# Side-chain changes in a minibinder against a DUF2845 protein

The target was the DUF2845 domain-containing protein from Ferrimonas balearica.

Target sequence: MLLLTLLTFPAASYQKTLPSVRCGTHLIRIGDSLSALKRVCGKPLAIDSAGQQGKDYSYQFGRSGAITLIRVKQHRVTRIVMVR

Starting minibinder sequence: HLPPLSEEELAELERELRAARREFVRLAREFLRREESGESALEPPEERNRRFGAVLGLFRFFSENVDYVPQLKEQKREMQQLMIRVAKKPVNSQ

Modelled complex:
Amino acid sequence: MLLLTLLTFPAASYQKTLPSVRCGTHLIRIGDSLSALKRVCGKPLAIDSAGQQGKDYSYQFGRSGAITLIRVKQHRVTRIVMVR
Amino acid sequence: HLPPLSEEELAELERELRAARREFVRLAREFLRREESGESALEPPEERNRRFGAVLGLFRFFSENVDYVPQLKEQKREMQQLMIRVAKKPVNSQ
């Protein structure tokens, strides 16, 4: 029974983890500083706690329908998730 | 910068955007209620994904078109906050 569960594929994912995201003409990458994030991408729509993983900075770039969640721990970008 | 639309096309788009906003709020609140009550954990992941996708589809439609109807900019801000709450619910429990 458990093997049948492991053989099923999930439905389409609406969240994708990325190594980088574009803010206008610039890229923000894993490892970039919080200062660079704020300078390059501007004011986030929200800043929320991620517990011991730091904080999540939420953006929507341009006319995109996507929300981008950028996690910062110890002043460095550690995770980028695009929700589209 | 937006391609021009006729007056008739703008009126239709505004109606569609207002309808999309109303449905977005309804579906986003229902999504959050199911997540916070634990009901979503008792259903197949595909059903949760369909509800998430419906919410996201309405958000995307609104976001991509609202610049034609500047009167709805404040509504976009409110929808962004609600969409962020939806997006932060865990989806990768499988």

None of these binders was made or assayed; all structures and effects on binding are predictions.

## 1. L2R/G53V/K76L

All three binder positions lay at the fringe of the interface. Leu2, in a loop, grazed target Arg63; Gly53, in helix 2, grazed target Tyr14; and Lys76, in helix 3, just reached target Gln60 and Gly62.

Together, the changes were predicted to destabilize the complex, so the starting design remained the current lead. Leu76 rested against target Arg63, while Arg2 and Val53 found no lasting partner. Such marginal contacts did not reveal which change was responsible.

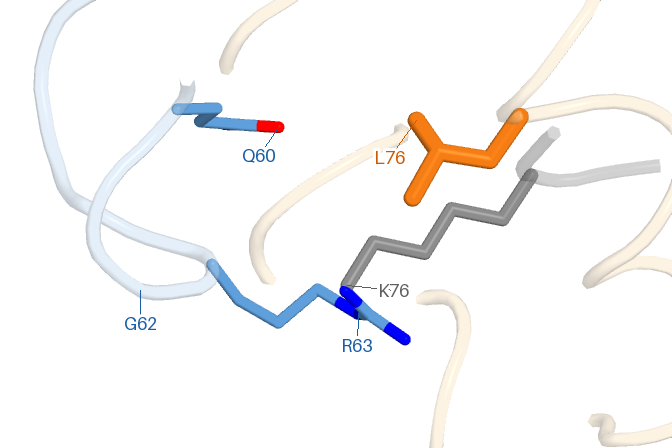
K76L beside target Gln60, Gly62 and Arg63, with the old side chain in gray, the new one in orange and target residues in blue. The close-ups each come from a single predicted structure, whose polar contacts are dashed; the description keeps to bonds found in a majority of the models.

## 2. G53L/M83Y

This candidate enlarged binder Gly53, which skimmed target Tyr14, and Met83 in helix 3, which lightly touched target Ile67.

The pair was predicted to be very harmful and was dropped. No reliable binding arrangement emerged, leaving no new contacts to interpret. Either larger side chain may have crowded the interface.

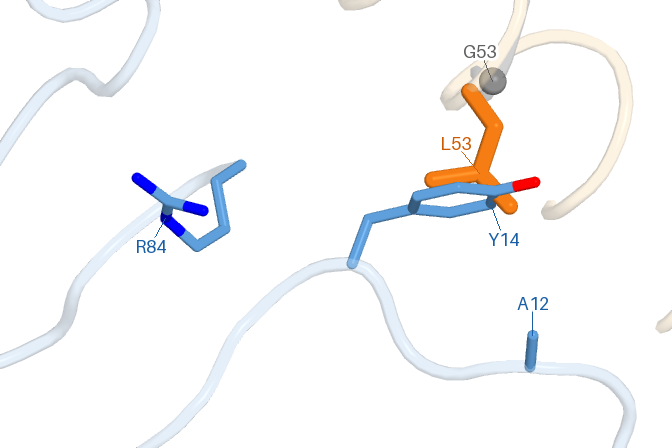
G53L laid onto the earlier design's pose, with target Ala12, Tyr14 and Arg84.

## 3. K88R

Binder Lys88, in helix 3, lay against target Asp48 and formed a salt bridge with target Asp56.

Arginine here was predicted to stabilize the complex greatly, and the candidate became the current lead. Arg88 kept both interactions, packed against target Asp56 and Leu69, and hydrogen-bonded to the backbone of target Ser49. Its broad, flat guanidinium group probably suited this acidic patch because it preserved the positive charge while offering more hydrogen-bond donors and more surface than lysine's amine.

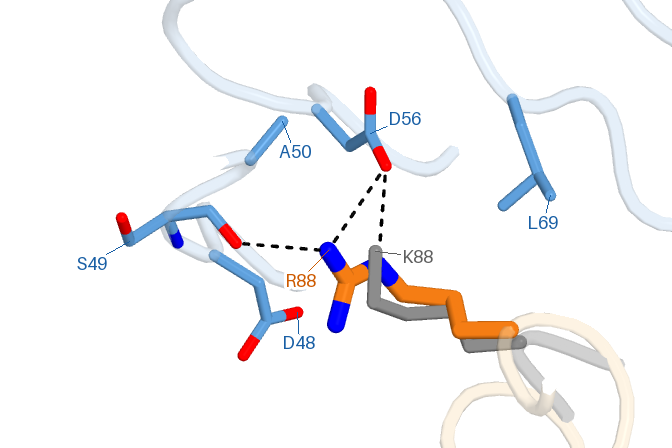
K88R among target Asp48, Ser49, Ala50, Asp56 and Leu69.

## 4. A19E/V69F

Neither binder Ala19, in helix 1, nor Val69, in a loop, had a persistent contact with the target.

The changes were predicted to be harmless but brought no gain, and were not kept. Glu19 and Phe69 also stayed clear of the target, which probably explains why the added charge and bulk mattered so little.

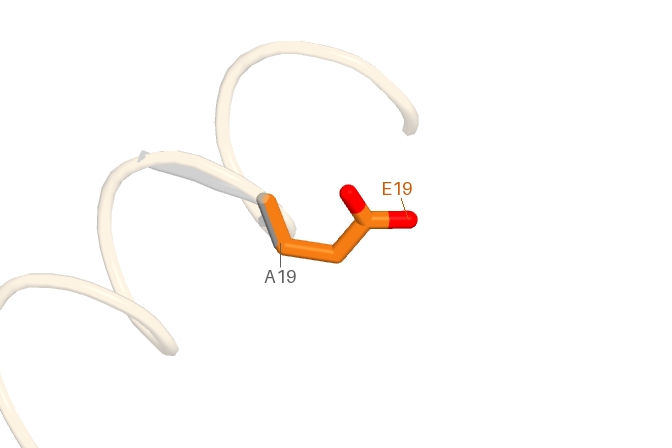
A19E, with the old binder laid onto the new pose and no target residue near enough to draw.

## 5. G53Y/Q80N

Binder Gly53 sat at the edge of target Tyr14. Gln80, in helix 3, leaned on target Leu45 and hydrogen-bonded to target Gln60.

A large destabilization was predicted, and the current lead stood. The candidate could not be placed on the target with confidence. Every replacement of Gly53 so far had accompanied a setback, suggesting little room there, although none had been tried alone. The shorter Asn80 might also have struggled to reach its partners.

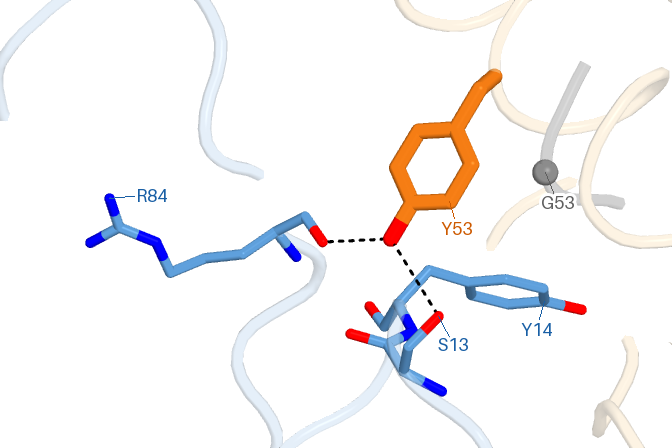
G53Y near target Ser13, Tyr14 and Arg84.

## 6. D67E/Q81D

Asp67, in the binder's helix 2, brushed target Arg63, while Gln81, in helix 3, hydrogen-bonded to the backbone of target Leu45.

This combination was predicted to be harmful and was set aside. Glu67 still only brushed Arg63, and Asp81 had no stable contact. The lost hydrogen bond may have contributed, as may a new negative charge near the target's acidic patch, but the two changes were not separated.

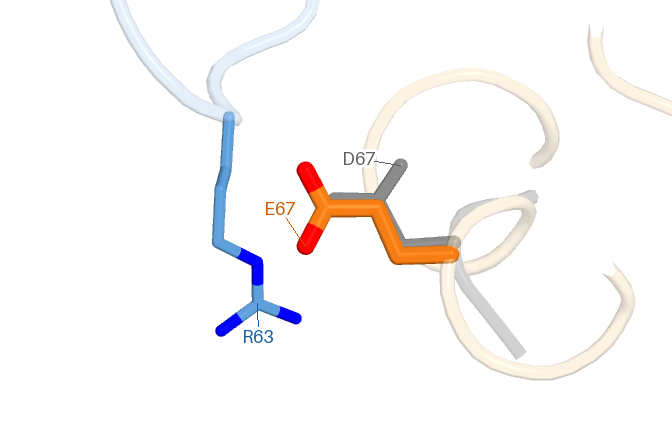
D67E next to target Arg63.

## 7. L56K

Binder Leu56, in helix 2, nestled against target Tyr14, Val83 and Arg84.

Lysine was predicted to destabilize the complex severely, so leucine stayed. Lys56 touched target Arg84 and hydrogen-bonded to its backbone, but left Tyr14 and Val83. The binder shifted, and its Arg60 lost contact with target Gly65. A positive charge was probably a poor match for a largely nonpolar site bordered by an arginine, even with a hydrogen bond in return.

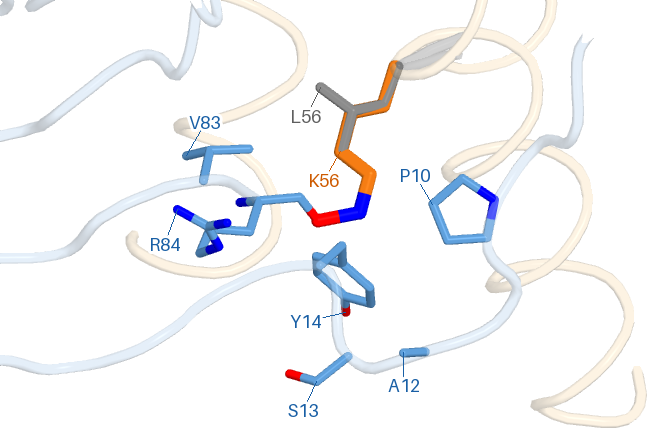
L56K, with the old binder laid onto the new pose, and target Pro10, Ala12, Ser13, Tyr14, Val83 and Arg84.

## 8. N49D/P90V

Binder Asn49, in helix 2, rested on target Tyr14. Pro90, in helix 3, had no regular partner.

The pair was predicted to be helpful and joined K88R in the current lead. Asp49 lay against target Pro10 and Ala11 and hydrogen-bonded to the Ala11 backbone. Binder Val90 and Phe52 also met Ala11, and binder Val91 gained target Leu69 and Val81. In exchange, Phe52 left target Val83, and binder Ala87 lost its backbone hydrogen bond to target Gln15. Removing proline may have let the end of helix 3 settle better, though neither change could be credited alone.

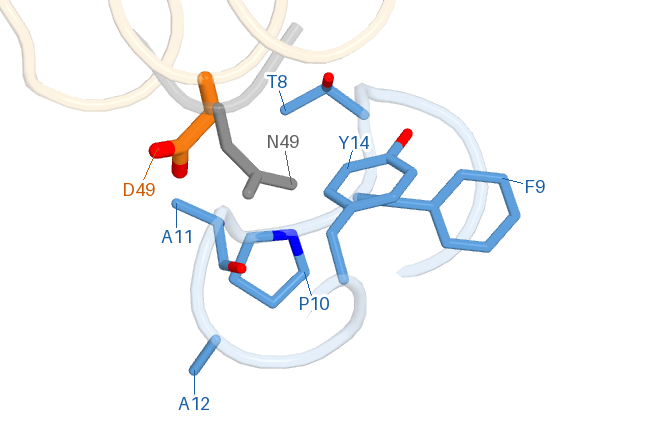
N49D with target Thr8, Phe9, Pro10, Ala11, Ala12 and Tyr14.

## 9. F52P/R60P/N92D

In helix 2, binder Phe52 contacted target Ala11 and Tyr14, and Arg60 contacted target Gly65. In helix 3, Asn92 hydrogen-bonded to target Arg71 and Arg79.

Predicted to be highly harmful, the candidate was discarded. Pro52 lost touch with the target, Pro60 met target Ser64, and Asp92 only grazed Arg71. The binder moved, detaching its Asp49 and bringing its Phe61 and Ala87 against target Leu6 and Ile67, respectively. Proline cannot donate a backbone hydrogen bond, so two of them plausibly distorted helix 2.

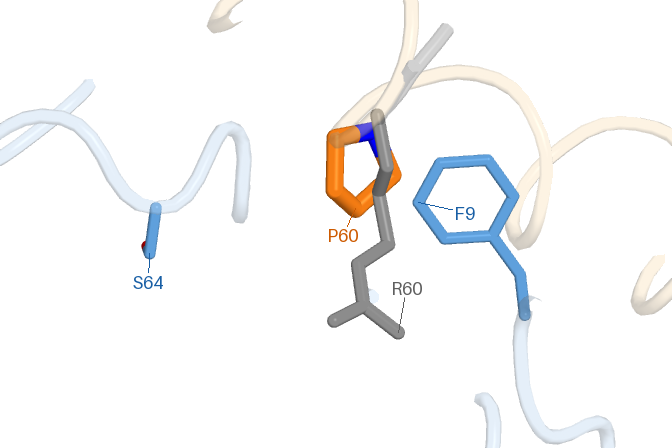
R60P, with the old binder laid onto the new pose, beside target Phe9 and Ser64.

## 10. P4E/R21Y/F52M

Binder Pro4, in a loop, and Arg21, in helix 1, made no sustained target contact. Phe52 lay against target Ala11 and Tyr14.

The three changes were predicted to stabilize the complex, and all entered the current lead. Met52 touched Tyr14 alone, while Glu4 and Tyr21 stayed off the interface. Binder Asp49 left target Pro10 and Ala11 to pack and hydrogen-bond with Tyr14, which binder Val90 now reached too. This gathering around the tyrosine may have helped, but indirect effects of the other two changes were also possible.

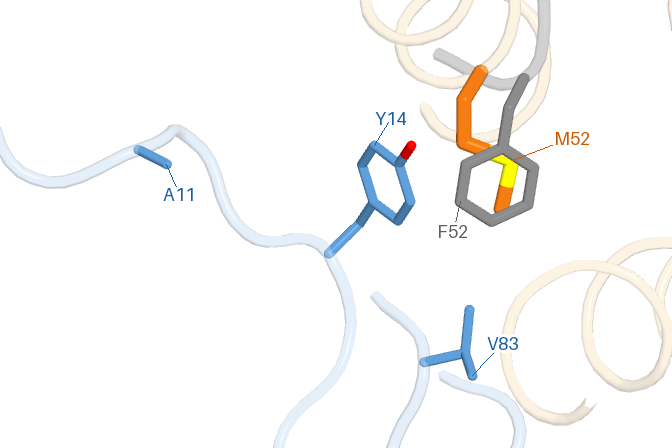
F52M with target Ala11, Tyr14 and Val83.

## 11. D49L

In the current lead, binder Asp49 both leaned on target Tyr14 and hydrogen-bonded to it.

Leucine was predicted to leave stability about the same and was not adopted. Leu49 still lay against Tyr14 and hydrogen-bonded to it through its own backbone. Among other adjustments, binder Val90 gained a backbone hydrogen bond to target Gln15, while binder Asn92 lost its bonds to target Arg71 and Arg79. A negative charge at position 49 therefore seemed dispensable.

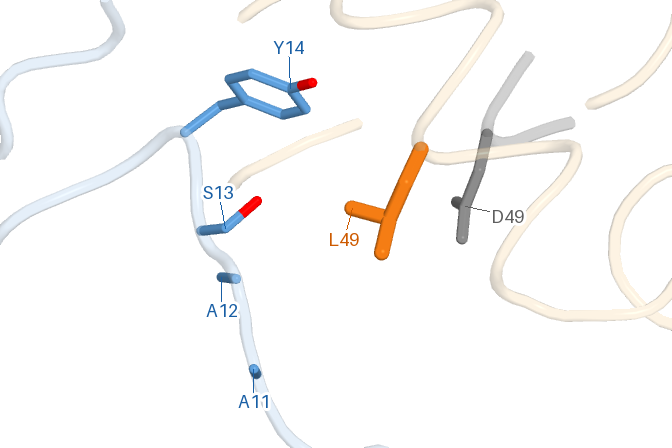
D49L alongside target Ala11, Ala12, Ser13 and Tyr14.

## 12. A54S

Binder Ala54 belonged to helix 2 but did not engage the target.

The prediction was neutral, and the current lead was retained. Ser54 made no lasting contact either, so its small hydroxyl group presumably had nothing to add or disturb.

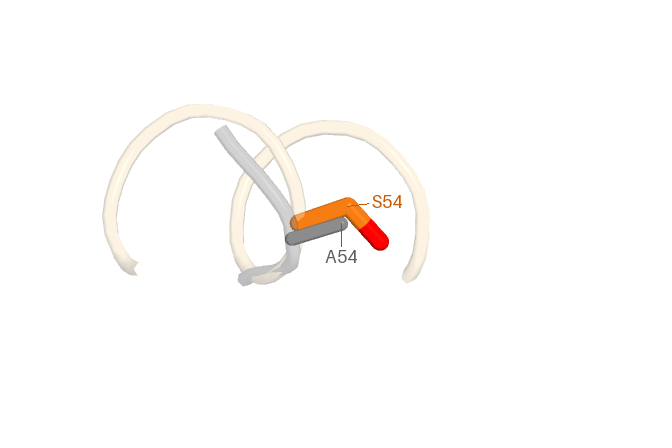
A54S, with no target residue close enough to show.

## 13. A87W

The small side chain of binder Ala87, in helix 3, sat against target Val83.

Tryptophan was predicted to be strongly destabilizing and was rejected. Trp87 spread across target Gln15, Ile67, Leu69, Val81, Met82 and Val83. Meanwhile, binder Leu56 traded target Arg84 for Val83, Val91 lost target Val81, and Asn92 lost its bond to target Arg79. The large ring probably acted as a wedge, touching more of the target while spoiling the surrounding fit.

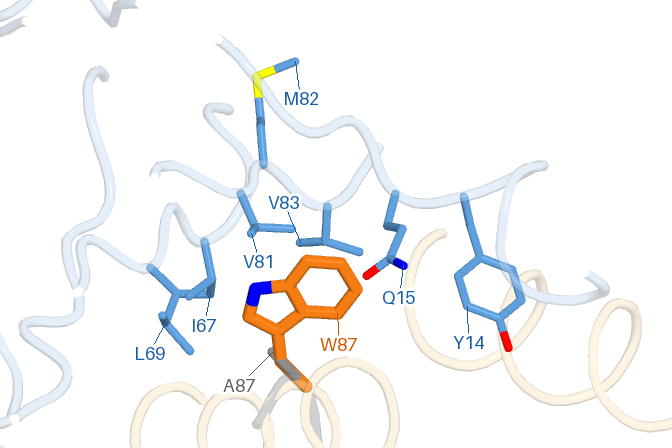
A87W amid target Tyr14, Gln15, Ile67, Leu69, Val81, Met82 and Val83.

## 14. I84F

Binder Ile84, in helix 3, fitted against Leu45, Ala46, Ser58 and Ile67 on the target's strands.

The change was predicted to be harmful, and isoleucine was kept. Phe84 touched the same residues, but binder Gln80 lost target Leu45 and Asn92 lost its bond to target Arg79. New backbone hydrogen bonds, from binder Glu64 to target Arg63 and binder Val90 to target Gln15, apparently did not compensate. A flat ring likely fitted this patch less well than a compact, branched side chain.

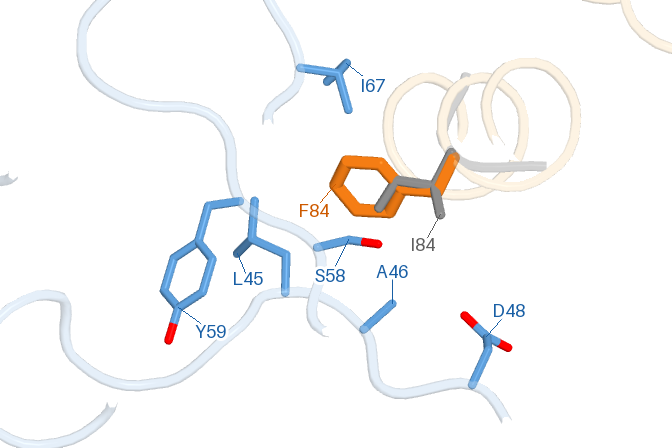
I84F against target Leu45, Ala46, Asp48, Ser58, Tyr59 and Ile67.

## 15. Q80S/V90Y

Binder Gln80 contacted target Leu45 and hydrogen-bonded to target Gln60, while binder Val90 touched target Tyr14.

The pair was predicted to be neither helpful nor harmful and was not carried forward. Ser80 kept the Gln60 bond but lost Leu45. Tyr90 lay along target Tyr14 and Gln15 and bonded to the Tyr14 backbone. Binder Lys76 gained a hydrogen bond to Gln60, while binder Asp49 lost its own to Tyr14. Gains and losses may have cancelled.

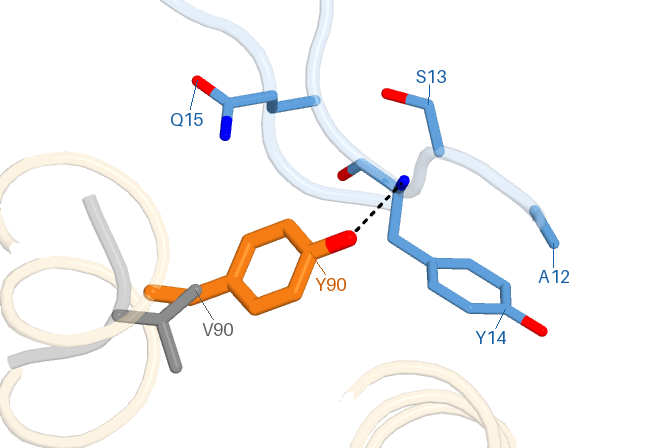
V90Y beside target Ala12, Ser13, Tyr14 and Gln15.

## 16. Q81I/N92Y

Both binder residues formed hydrogen bonds: Gln81 with the backbone of target Leu45, and Asn92 with target Arg71 and Arg79.

Predicted stability hardly moved, leaving the current lead in place. Ile81 skimmed target Leu45 and Ala46, and Tyr92 lay against both arginines. Binder Arg77 took over the bond to the Leu45 backbone, Ala87 reached target Leu69, and Arg88 came near the like charge of target Arg71. Substitute contacts may have offset the lost bonds, suggesting that neither amide was essential.

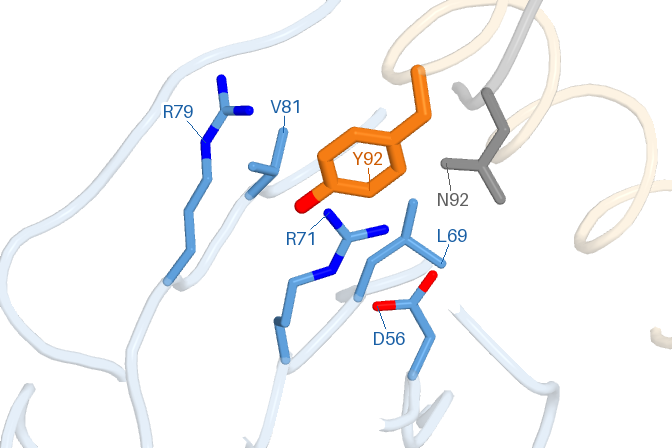
N92Y with target Asp56, Leu69, Arg71, Arg79 and Val81.

## 17. M52F/V86A

This candidate restored phenylalanine at binder position 52, where methionine touched target Tyr14, and trimmed Val86, a helix 3 residue without a steady partner.

The changes were predicted to be harmless, with no advantage, and were not retained. Phe52 contacted target Tyr14 and Val83, and binder Leu56 regained Val83. Either hydrophobic residue thus seemed acceptable at position 52, which cautioned against crediting methionine alone for the gain in candidate 10.

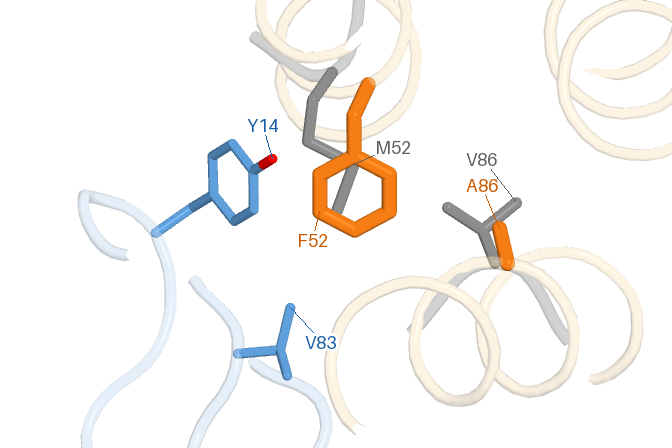
M52F/V86A with target Tyr14 and Val83.

## 18. L56Y

Binder Leu56 lay against target Tyr14 and Arg84 in the current lead.

Tyrosine was predicted to destabilize the complex and was not kept. Tyr56 held on to Arg84 but exchanged Tyr14 for target Ala66. Binder Ala87 gained target Ile67 and Val90 bonded to target Gln15, while Asn92 lost its bonds to target Arg71 and Arg79. Both lysine and tyrosine had abandoned Tyr14, suggesting that this site favored leucine's size as well as its nonpolar character.

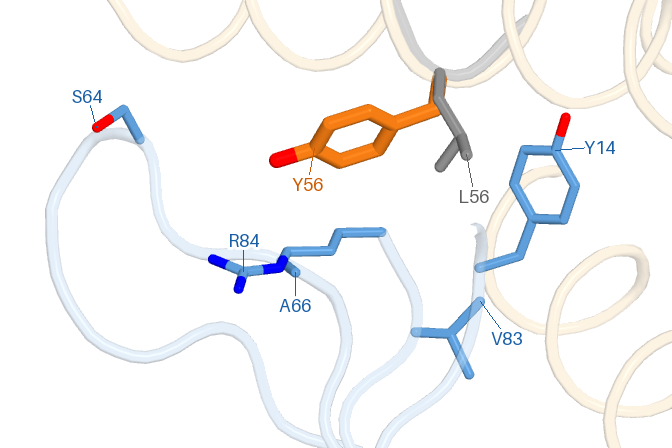
L56Y among target Tyr14, Ser64, Ala66, Val83 and Arg84.

## What this target wants from a binder

The best design overall was candidate 10, carrying P4E/R21Y/N49D/F52M/K88R/P90V. Its interface was modelled with confidence, and its complex was predicted to be far more stable than the starting one.

Final sequence: HLPELSEEELAELERELRAAYREFVRLAREFLRREESGESALEPPEERDRRMGAVLGLFRFFSENVDYVPQLKEQKREMQQLMIRVARKVVNSQ

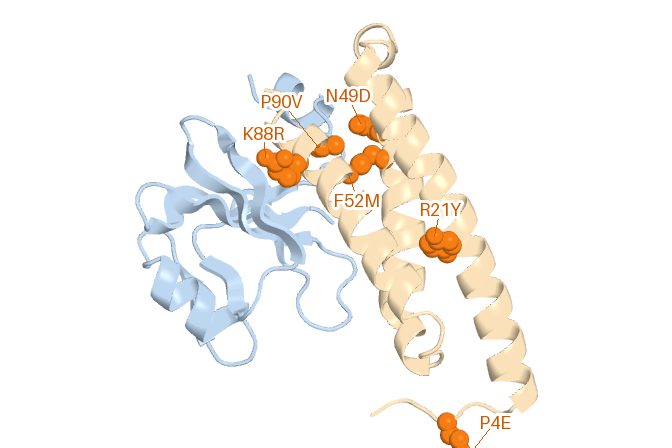
The whole final complex, with the target in pale blue, the binder in pale orange and side chains that differ from the start as orange spheres.

Helices 2 and 3 carried the interface. On helix 3, the predictions most clearly favored arginine at position 88, facing target Asp48 and Asp56. They also favored compact nonpolar residues against the target's strands: isoleucine over phenylalanine at 84, and alanine over tryptophan at 87. Binder Val91 extended this surface, and Gln80 hydrogen-bonded to target Gln60.

Around target Tyr14, the predictions favored leucine at binder position 56, with methionine or phenylalanine at 52. Position 49 accepted aspartate or leucine, and positions 80, 81, 90 and 92 tolerated some paired changes. Binder Phe59 and Ser63 also contacted the target, at Gln60, but were never varied.

The predictions argued against lysine or tyrosine at 56 and aromatic bulk at 84 or 87. Less certainly, since these changes came in combinations, they disfavored replacing Gly53, placing aspartate at 81 and putting proline into helix 2. Overall, they favored side chains matched to the local space and charge over those that simply touched more of the target.